Interviewer: At the heart of this site sits a tryptophan, a broad ring with an NH that can donate a hydrogen bond. It belongs to an Initiator Replication family protein from Acinetobacter.

The target sequence: MRELVVKDNALINASYNLDLVEQRLILLAIVEARESGKGINANDPLEVHAEGYINQFGVHRNTAYQALKDACNDLFARQFSYQKINERGNIENYRSRWVSEIGYVDNEAVVKLIFYH

The starting minibinder: MSMYERLYRIFYRRIRKIFDRADRRTGRKYSGRDLREIGFELFALREELLRKSGASPEVVERALKDALFEVLK

A model of the two together, with the target as the first chain:
Amino acid sequence: MRELVVKDNALINASYNLDLVEQRLILLAIVEARESGKGINANDPLEVHAEGYINQFGVHRNTAYQALKDACNDLFARQFSYQKINERGNIENYRSRWVSEIGYVDNEAVVKLIFYH
Amino acid sequence: MSMYERLYRIFYRRIRKIFDRADRRTGRKYSGRDLREIGFELFALREELLRKSGASPEVVERALKDALFEVLK
């Protein structure tokens, strides 16, 4: 095996585009999609409860609710731009994102999201 | 083969291994420790390929997302 593993430096930098809370939110939503039977392409929003985030990752409750709210806004704002060259040879510029819809319900302490696919 | 296609194939193979291993160990009932490990491997893989491929961050992110969702379909 010739692959170099540069984990230590890569790990420090790996989270700067997606914040740690955003990464955890994506993972919890994926798990919810699988456990609920809704699937990753669900039309109904996937639900990620703050209690699940707190319990699974052992974070302080006092900061968890605001961190999830912030992650919702930040994840929705993230876009990745890319280009295609069409059949005429012209450049087409596209943007995409992780979610098509995401929100936080304060009274229920839940994130609801739909993955963009 | 485009950079996107090359990255997609690498991501798909590697992500499938990550989840196959985790699923066999846990029966798809992930603890918080399991989730942290999956997240570490997945997003470290993203950083590894971003650095090694020379591709734009956007191409890497698209390939990652597409491969991840295909594995988990």
């Amino acid at each position: 095996m010739r692959e170099l593993v540069v984990k230590d430096n890569a790990l420090i930098n790996a989270s700067y585009n997606l914040d740690l809370v955003e990464q955890r939110l994506i993972l919890l939503a994926i798990v919810e999609a699988r456990e609920s039977g809704k699937g990753i392409n669900a039309n109904d929003p996937l639900e990620v409860h703050a209690e699940g985030y707190i319990n699974q990752f052992g974070v302080h409750r006092n900061t968890a609710y605001q961190a999830l709210k912030d992650a919702c806004n930040d994840l929705f704002a993230r876009q990745f731009s890319y280009q295609k060259i069409n059949e005429r040879g012209n450049i087409e510029n596209y943007r995409s994102r992780w979610v098509s819809e995401i929100g936080y319900v304060d009274n229920e302490a839940v994130v609801k999201l739909i993955f963009y696919h | 083969m485009s950079m996107y296609e090359r990255l997609y194939r690498i991501f798909y193979r590697r992500i499938r291994k990550i989840f196959d291993r985790a699923d066999r160990r846990t029966g798809r009932k992930y603890s918080g420790r399991d989730l942290r490990e999956i997240g570490f491997e997945l997003f470290a893989l993203r950083e590894e390929l971003l650095r090694k491929s020379g591709a734009s961050p956007e191409v890497v992110e698209r390939a990652l997302k597409d491969a991840l969702f295909e594995v988990l379909k």

How are designs judged?

Designer: Every structure and binding outcome is computed, and nothing is measured. Each design is compared with the template, the best one so far. Mutations are always in the binder, and the residues they touch are the target's.

Interviewer: Binder E61, in helix 3, lies against F80 and hydrogen-bonds to that tryptophan, W98. Does E61F gain or lose affinity?

Designer: It is predicted to lose affinity, and no reliable pose emerges. Phenylalanine cannot accept that hydrogen bond, which probably helps locate the helix.

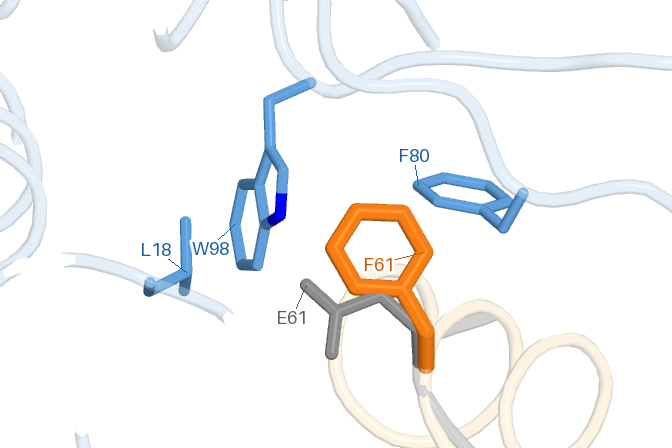
E61F overlaid on the template's pose near L18, F80 and W98, with the old side chain gray, the new one orange and target residues blue. Each close-up shows one of several predicted models, with close polar atoms joined by dashes; the description keeps to bonds found in a majority of the models.

Interviewer: R46 in helix 2 rests on L18, K52 has no lasting contact, and K73 grazes I40 and N41. Will R46K, K52E and K73E engage the target more strongly?

Designer: Yes, far more strongly in the prediction, so this becomes the template. K46 hydrogen-bonds to the Y16 backbone and E73 to N41, while E52 stays clear. Shedding positive charge may help, but no mutation is isolated.

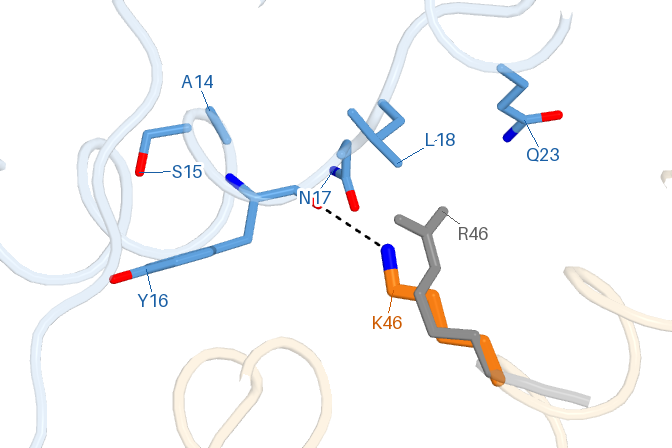
R46K near target Y16, N17 and L18.

Interviewer: M3 is off the interface. In helix 3, R62 touches F80 and Y82 near the like-charged K84, and F69 touches I40, W98 and F115. Which way does affinity move with M3A, R62F and F69M?

Designer: Upward, as modelled, and all three carry forward. F62 spreads across F80, S81, Y82, Y94, R95 and S96, M69 meets I40, F115 and H117, and A3 touches nothing. A neutral ring plausibly suits those aromatic strands better than a repelled charge, though the credit is shared.

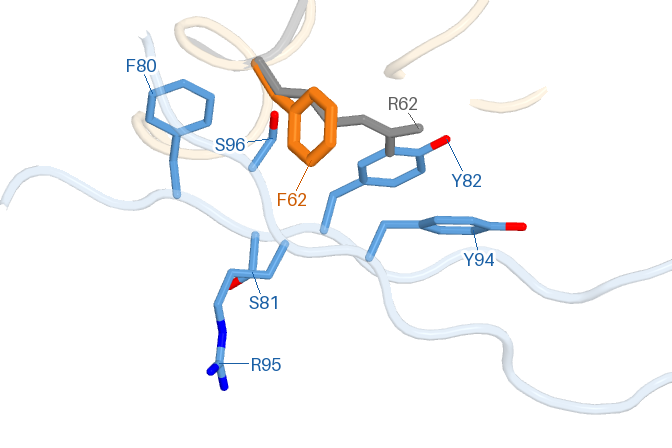
R62F against target F80, Y82 and Y94, with the old binder overlaid on the new pose.

Interviewer: F40 makes no regular contact, E61 bonds to W98, and F62 covers the strands. How does a design with F40L, E61K and F62L bind?

Designer: Far more weakly than the template, by prediction, with no dependable pose. Losing the acceptor at 61 or the ring at 62 could each be responsible.

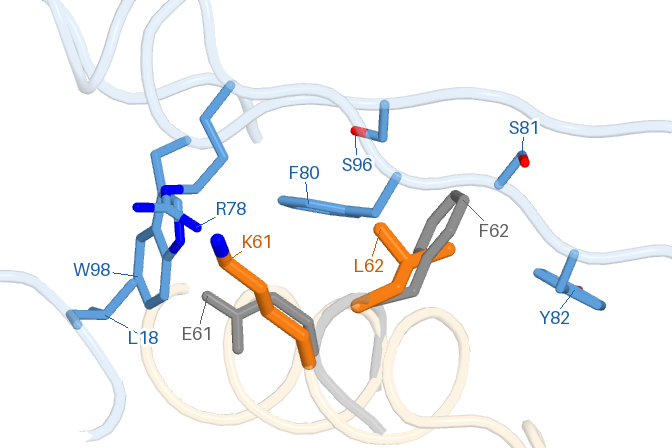
F62L and E61K overlaid on the template's pose near target F80, Y82 and W98.

Interviewer: R28, in a binder loop, leans on the target's R34. Does R28E improve recognition?

Designer: Yes, predicted recognition improves, and this is the new template. E28 only brushes E35, and binder K29 now rests against E35 too. No new salt bridge appears, so relief of repulsion from R34 is the likely reason.

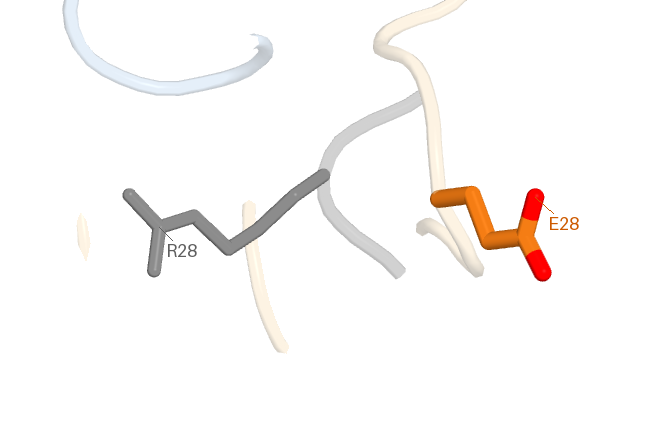
R28E with the old binder overlaid on the new pose, and no target residue close enough to draw.

Interviewer: G39 in helix 2 just grazes L27. Is G39S a gain or a loss?

Designer: A large predicted loss. Serine also just grazes L27, but binder Y4 leaves Y82, and F19 and Y30 stop resting on R34. Perhaps even a small polar side chain disturbs how the helix sits.

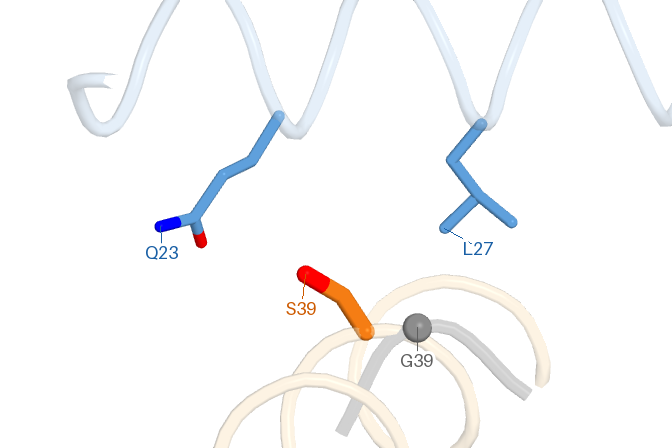
G39S beside target Q23 and L27.

Interviewer: K46 now only skims N17 and L18. Will reverting it, K46R, make the binder engage more strongly?

Designer: No, about as strongly in the model, so K46 stays. Arginine touches L18 and bonds to the Y16 backbone. Either long, basic side chain seems to serve, which suggests the earlier gain owed more to the other mutations.

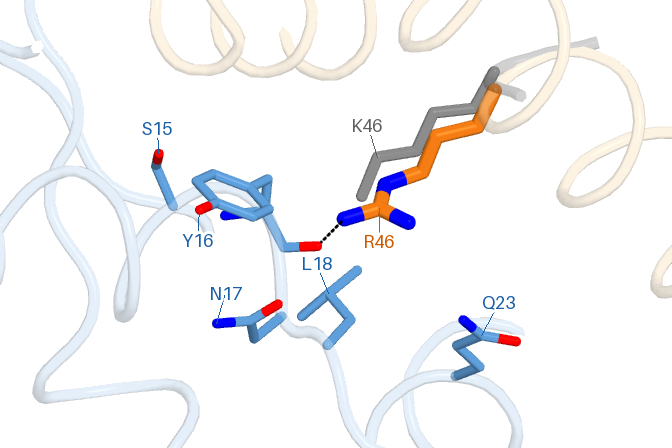
K46R near target Y16, N17 and L18.

Interviewer: S2 is away from the target, D66 brushes H117, and L72 sits against I30 and I40. Where does affinity go with S2E, D66H and L72W?

Designer: Steeply downward, as computed. The pose shifts and W72 trades I40 for R34, while E2 and H66 hold no contact. Tryptophan may be too bulky here, though it is not tested alone.

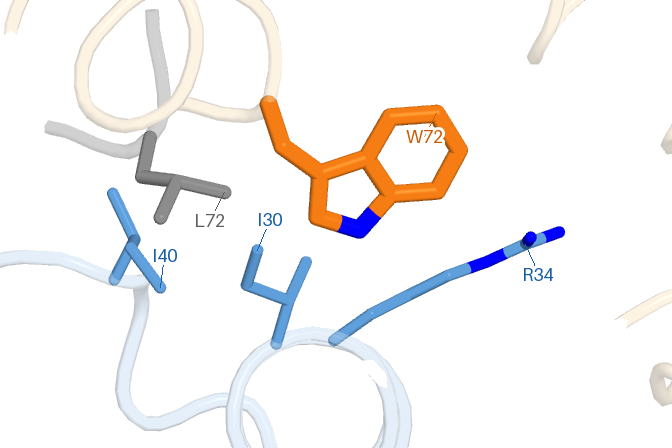
L72W near target I30, R34 and I40.

Interviewer: Y4 touches Y82, L35 in helix 2 nestles against L27, V31 and Q56, and E61 bonds to W98. Describe binding with Y4I, L35W and E61W.

Designer: It is predicted to be far weaker, and the binder cannot be placed with confidence. Position 61 again loses its acceptor, and a tryptophan at 35 may crowd the target's helices.

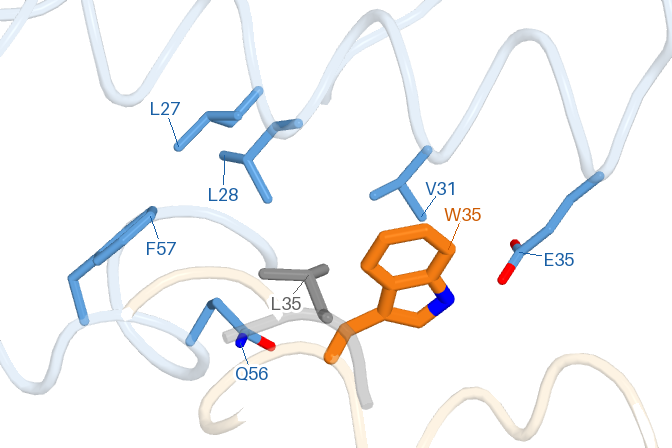
L35W near target L27, V31 and Q56.

Interviewer: K65 in helix 3 lies along F80 and W98, hydrogen-bonding to S96 and the Y116 backbone. Does K65F improve recognition?

Designer: No, modelled recognition worsens greatly. The binder adopts a different pose, with F65 over by R24, L27, Q56 and F57. Lysine apparently does two jobs, its carbons covering the rings while its tip donates hydrogen bonds, and phenylalanine cannot do the second.

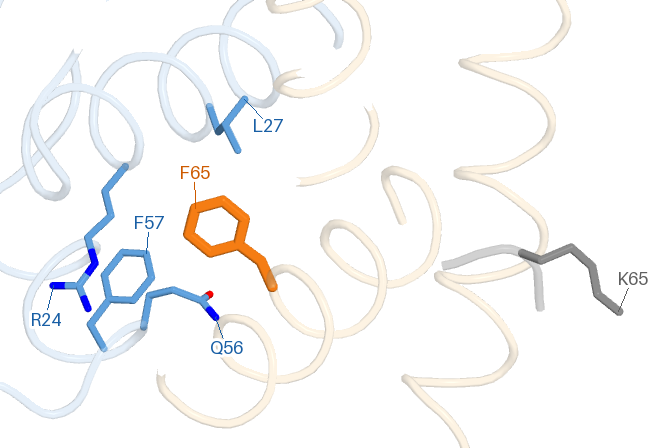
K65F near target R24, L27, Q56 and F57, with the old binder overlaid on the new pose.

Interviewer: F62 covers the strands, K65 makes those bonds, and M69 meets I40, F115 and H117. Do F62R, K65M and M69F gain or lose affinity?

Designer: They lose heavily in the prediction, and the pose shifts. R62 keeps only F80, M65 touches I26 and W98 without hydrogen bonds, and F69 lacks H117. Any of these could contribute.

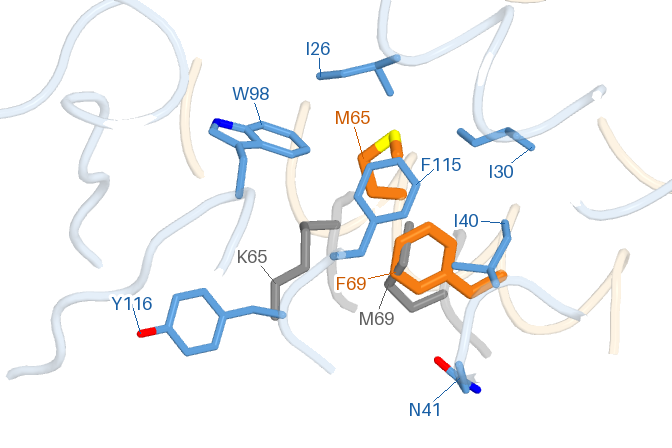
K65M and M69F near target I26, I40, W98 and F115.

Interviewer: F19 in helix 1 rests on I30 and R34, E47 has no stable contact, and D66 skims H117. Will F19R, E47V and D66L engage more strongly?

Designer: No, the prediction is far less strongly, without a trustworthy pose. Arginine at 19 would put positive charge beside R34, one possible cause among the three changes.

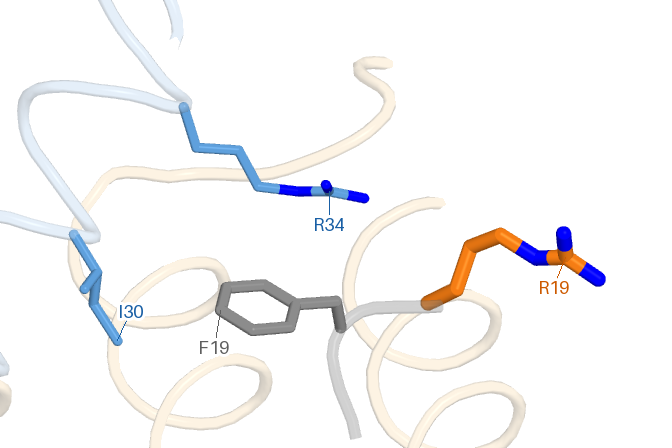
F19R overlaid on the template's pose near target I30 and R34.

Interviewer: Take M69 alone, against I40, F115 and H117. Which direction does affinity move with M69F?

Designer: Sharply downward, as modelled. F69 keeps those neighbours and adds W98, so its own contacts do not explain it. Elsewhere, binder Y4 leaves Y82 and I38 leaves L27. Flexible methionine may let the whole binder settle better than a rigid ring does.

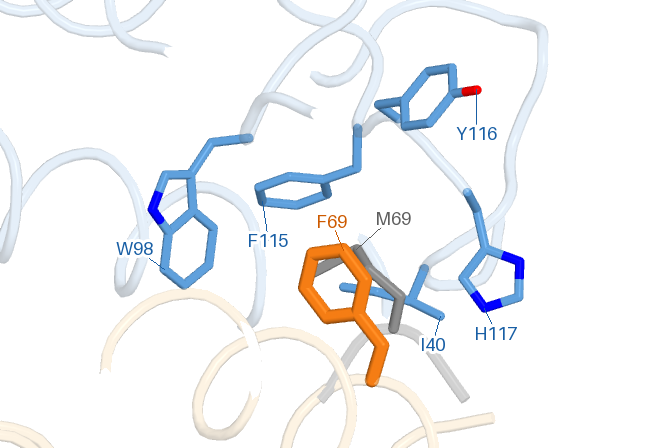
M69F among target I40, W98, F115 and H117.

Interviewer: L35 touches L27, V31 and Q56, E70 grazes H117, and E73 now hydrogen-bonds to H117. How does a design with L35N, E70L and E73T bind?

Designer: Far more weakly, the model says. N35 retains only V31, L70 makes no lasting contact, and T73 loses the bond. A polar amide probably suits that greasy patch poorly, but its share is uncertain.

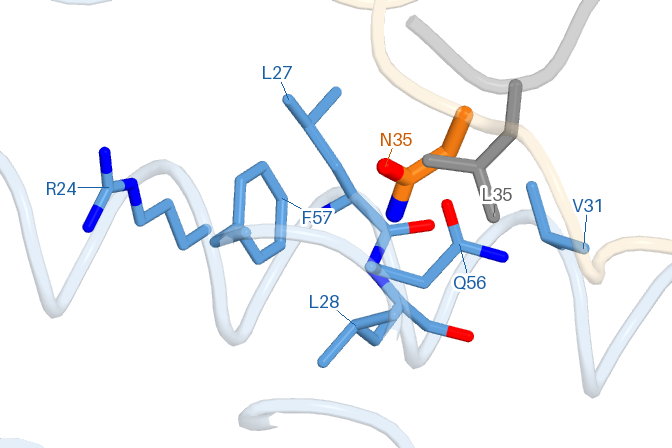
L35N near target L27, V31 and Q56.

Interviewer: E28 brushes E35, F62 spans the strands, and E73 bonds to H117. Do E28G, F62R and E73K improve recognition?

Designer: No, predicted recognition is much worse. The pose shifts, G28 loses contact, R62 reaches only F80 and Y82, and K73 merely skims H117. The smaller footprint and added positive charge may both hurt.

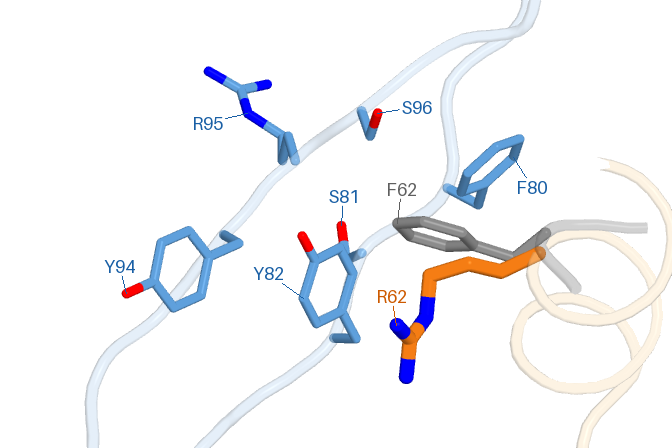
F62R near target F80, Y82 and Y94.

Interviewer: L35 sits by L27 and V31, L64 touches W98, and K65 bonds to S96 and Y116. Are L35A, L64I and K65P a gain or a loss?

Designer: A large computed loss, with no credible pose. Proline would remove lysine's bonds and probably kink helix 3, while alanine offers less hydrophobic surface. The effects cannot be separated.

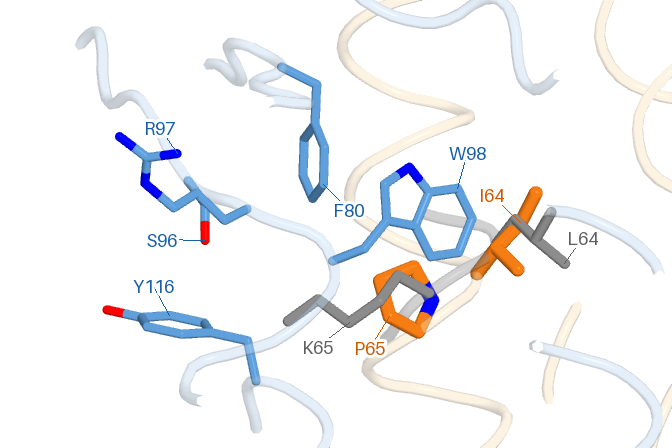
K65P and L64I near target F80, S96, W98 and Y116.

Interviewer: P57 touches Y16, F62 lies across the strands, and L68 meets I30 and W98. Will P57N, F62H and L68F engage more strongly?

Designer: No, less strongly in the prediction. N57 bonds to N17 and F68 keeps both neighbours, but H62 reaches only F80 and Y82. Binder E61 swaps its W98 bond for the L18 backbone and a salt bridge with R78. The new polar contacts apparently do not repay the losses.

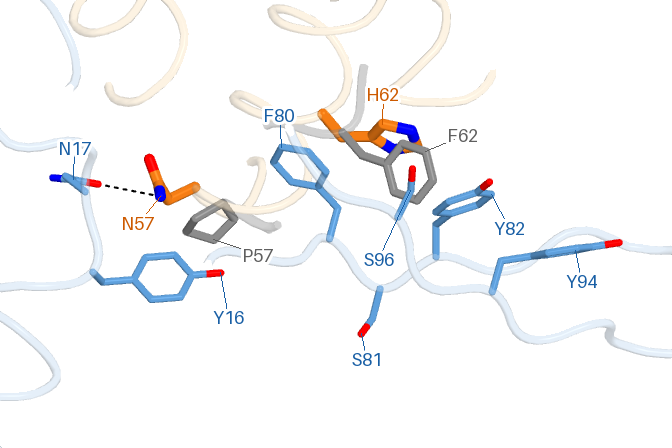
F62H and P57N near target Y16, N17, F80 and Y82.

Interviewer: F19 rests on I30 and R34, G32 grazes Q56, and E61 bonds to W98. Where does affinity go with F19L, G32R and E61K?

Designer: Far downward by prediction, and the pose is unresolved. This fits the other replacements of E61, although the changes at 19 and 32 may also matter.

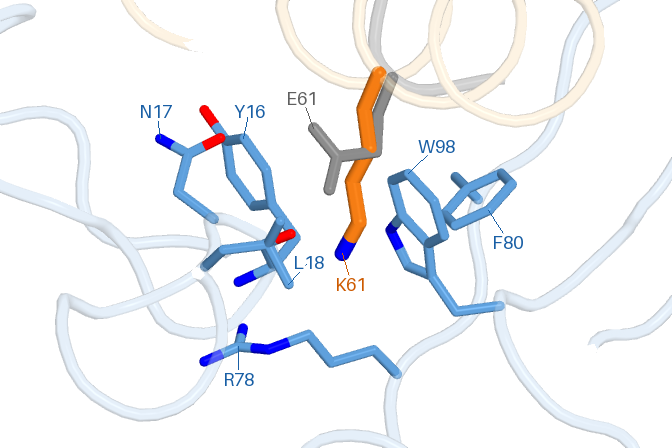
E61K overlaid on the template's pose near target R78, F80 and W98.

Interviewer: Which design is best overall?

Designer: The one carrying M3A, R28E, R46K, K52E, R62F, F69M and K73E. It is predicted to bind far better than the start, with a confidently modelled interface.

Its sequence: MSAYERLYRIFYRRIRKIFDRADRRTGEKYSGRDLREIGFELFALKEELLRESGASPEVVEFALKDALMEVLE

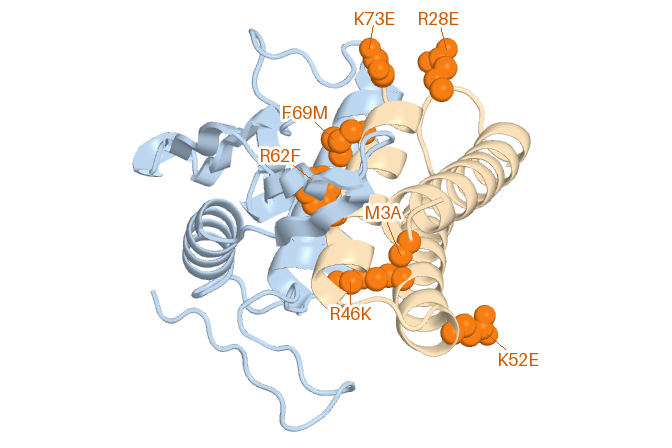
The final complex, target pale blue and binder pale orange, with side chains that differ from the start as orange spheres.

Interviewer: What does this target want from a binder?

Designer: The predictions favor a helix laid across the target's F80 and W98, with glutamate at binder position 61 to accept a hydrogen bond, lysine at 65 to donate them, and flexible methionine at 69. They also favor phenylalanine at 62 on the aromatic strands, leucines at 35 and 72 against the hydrophobic helix face, and glutamate at 73 by H117, though that evidence comes from combined mutations. Position 46 takes lysine or arginine.

They favor keeping glycine at 39, and avoiding positive charge beside the target's R34 and phenylalanine at binder positions 61, 65 and 69, however inviting the target's nearby rings look.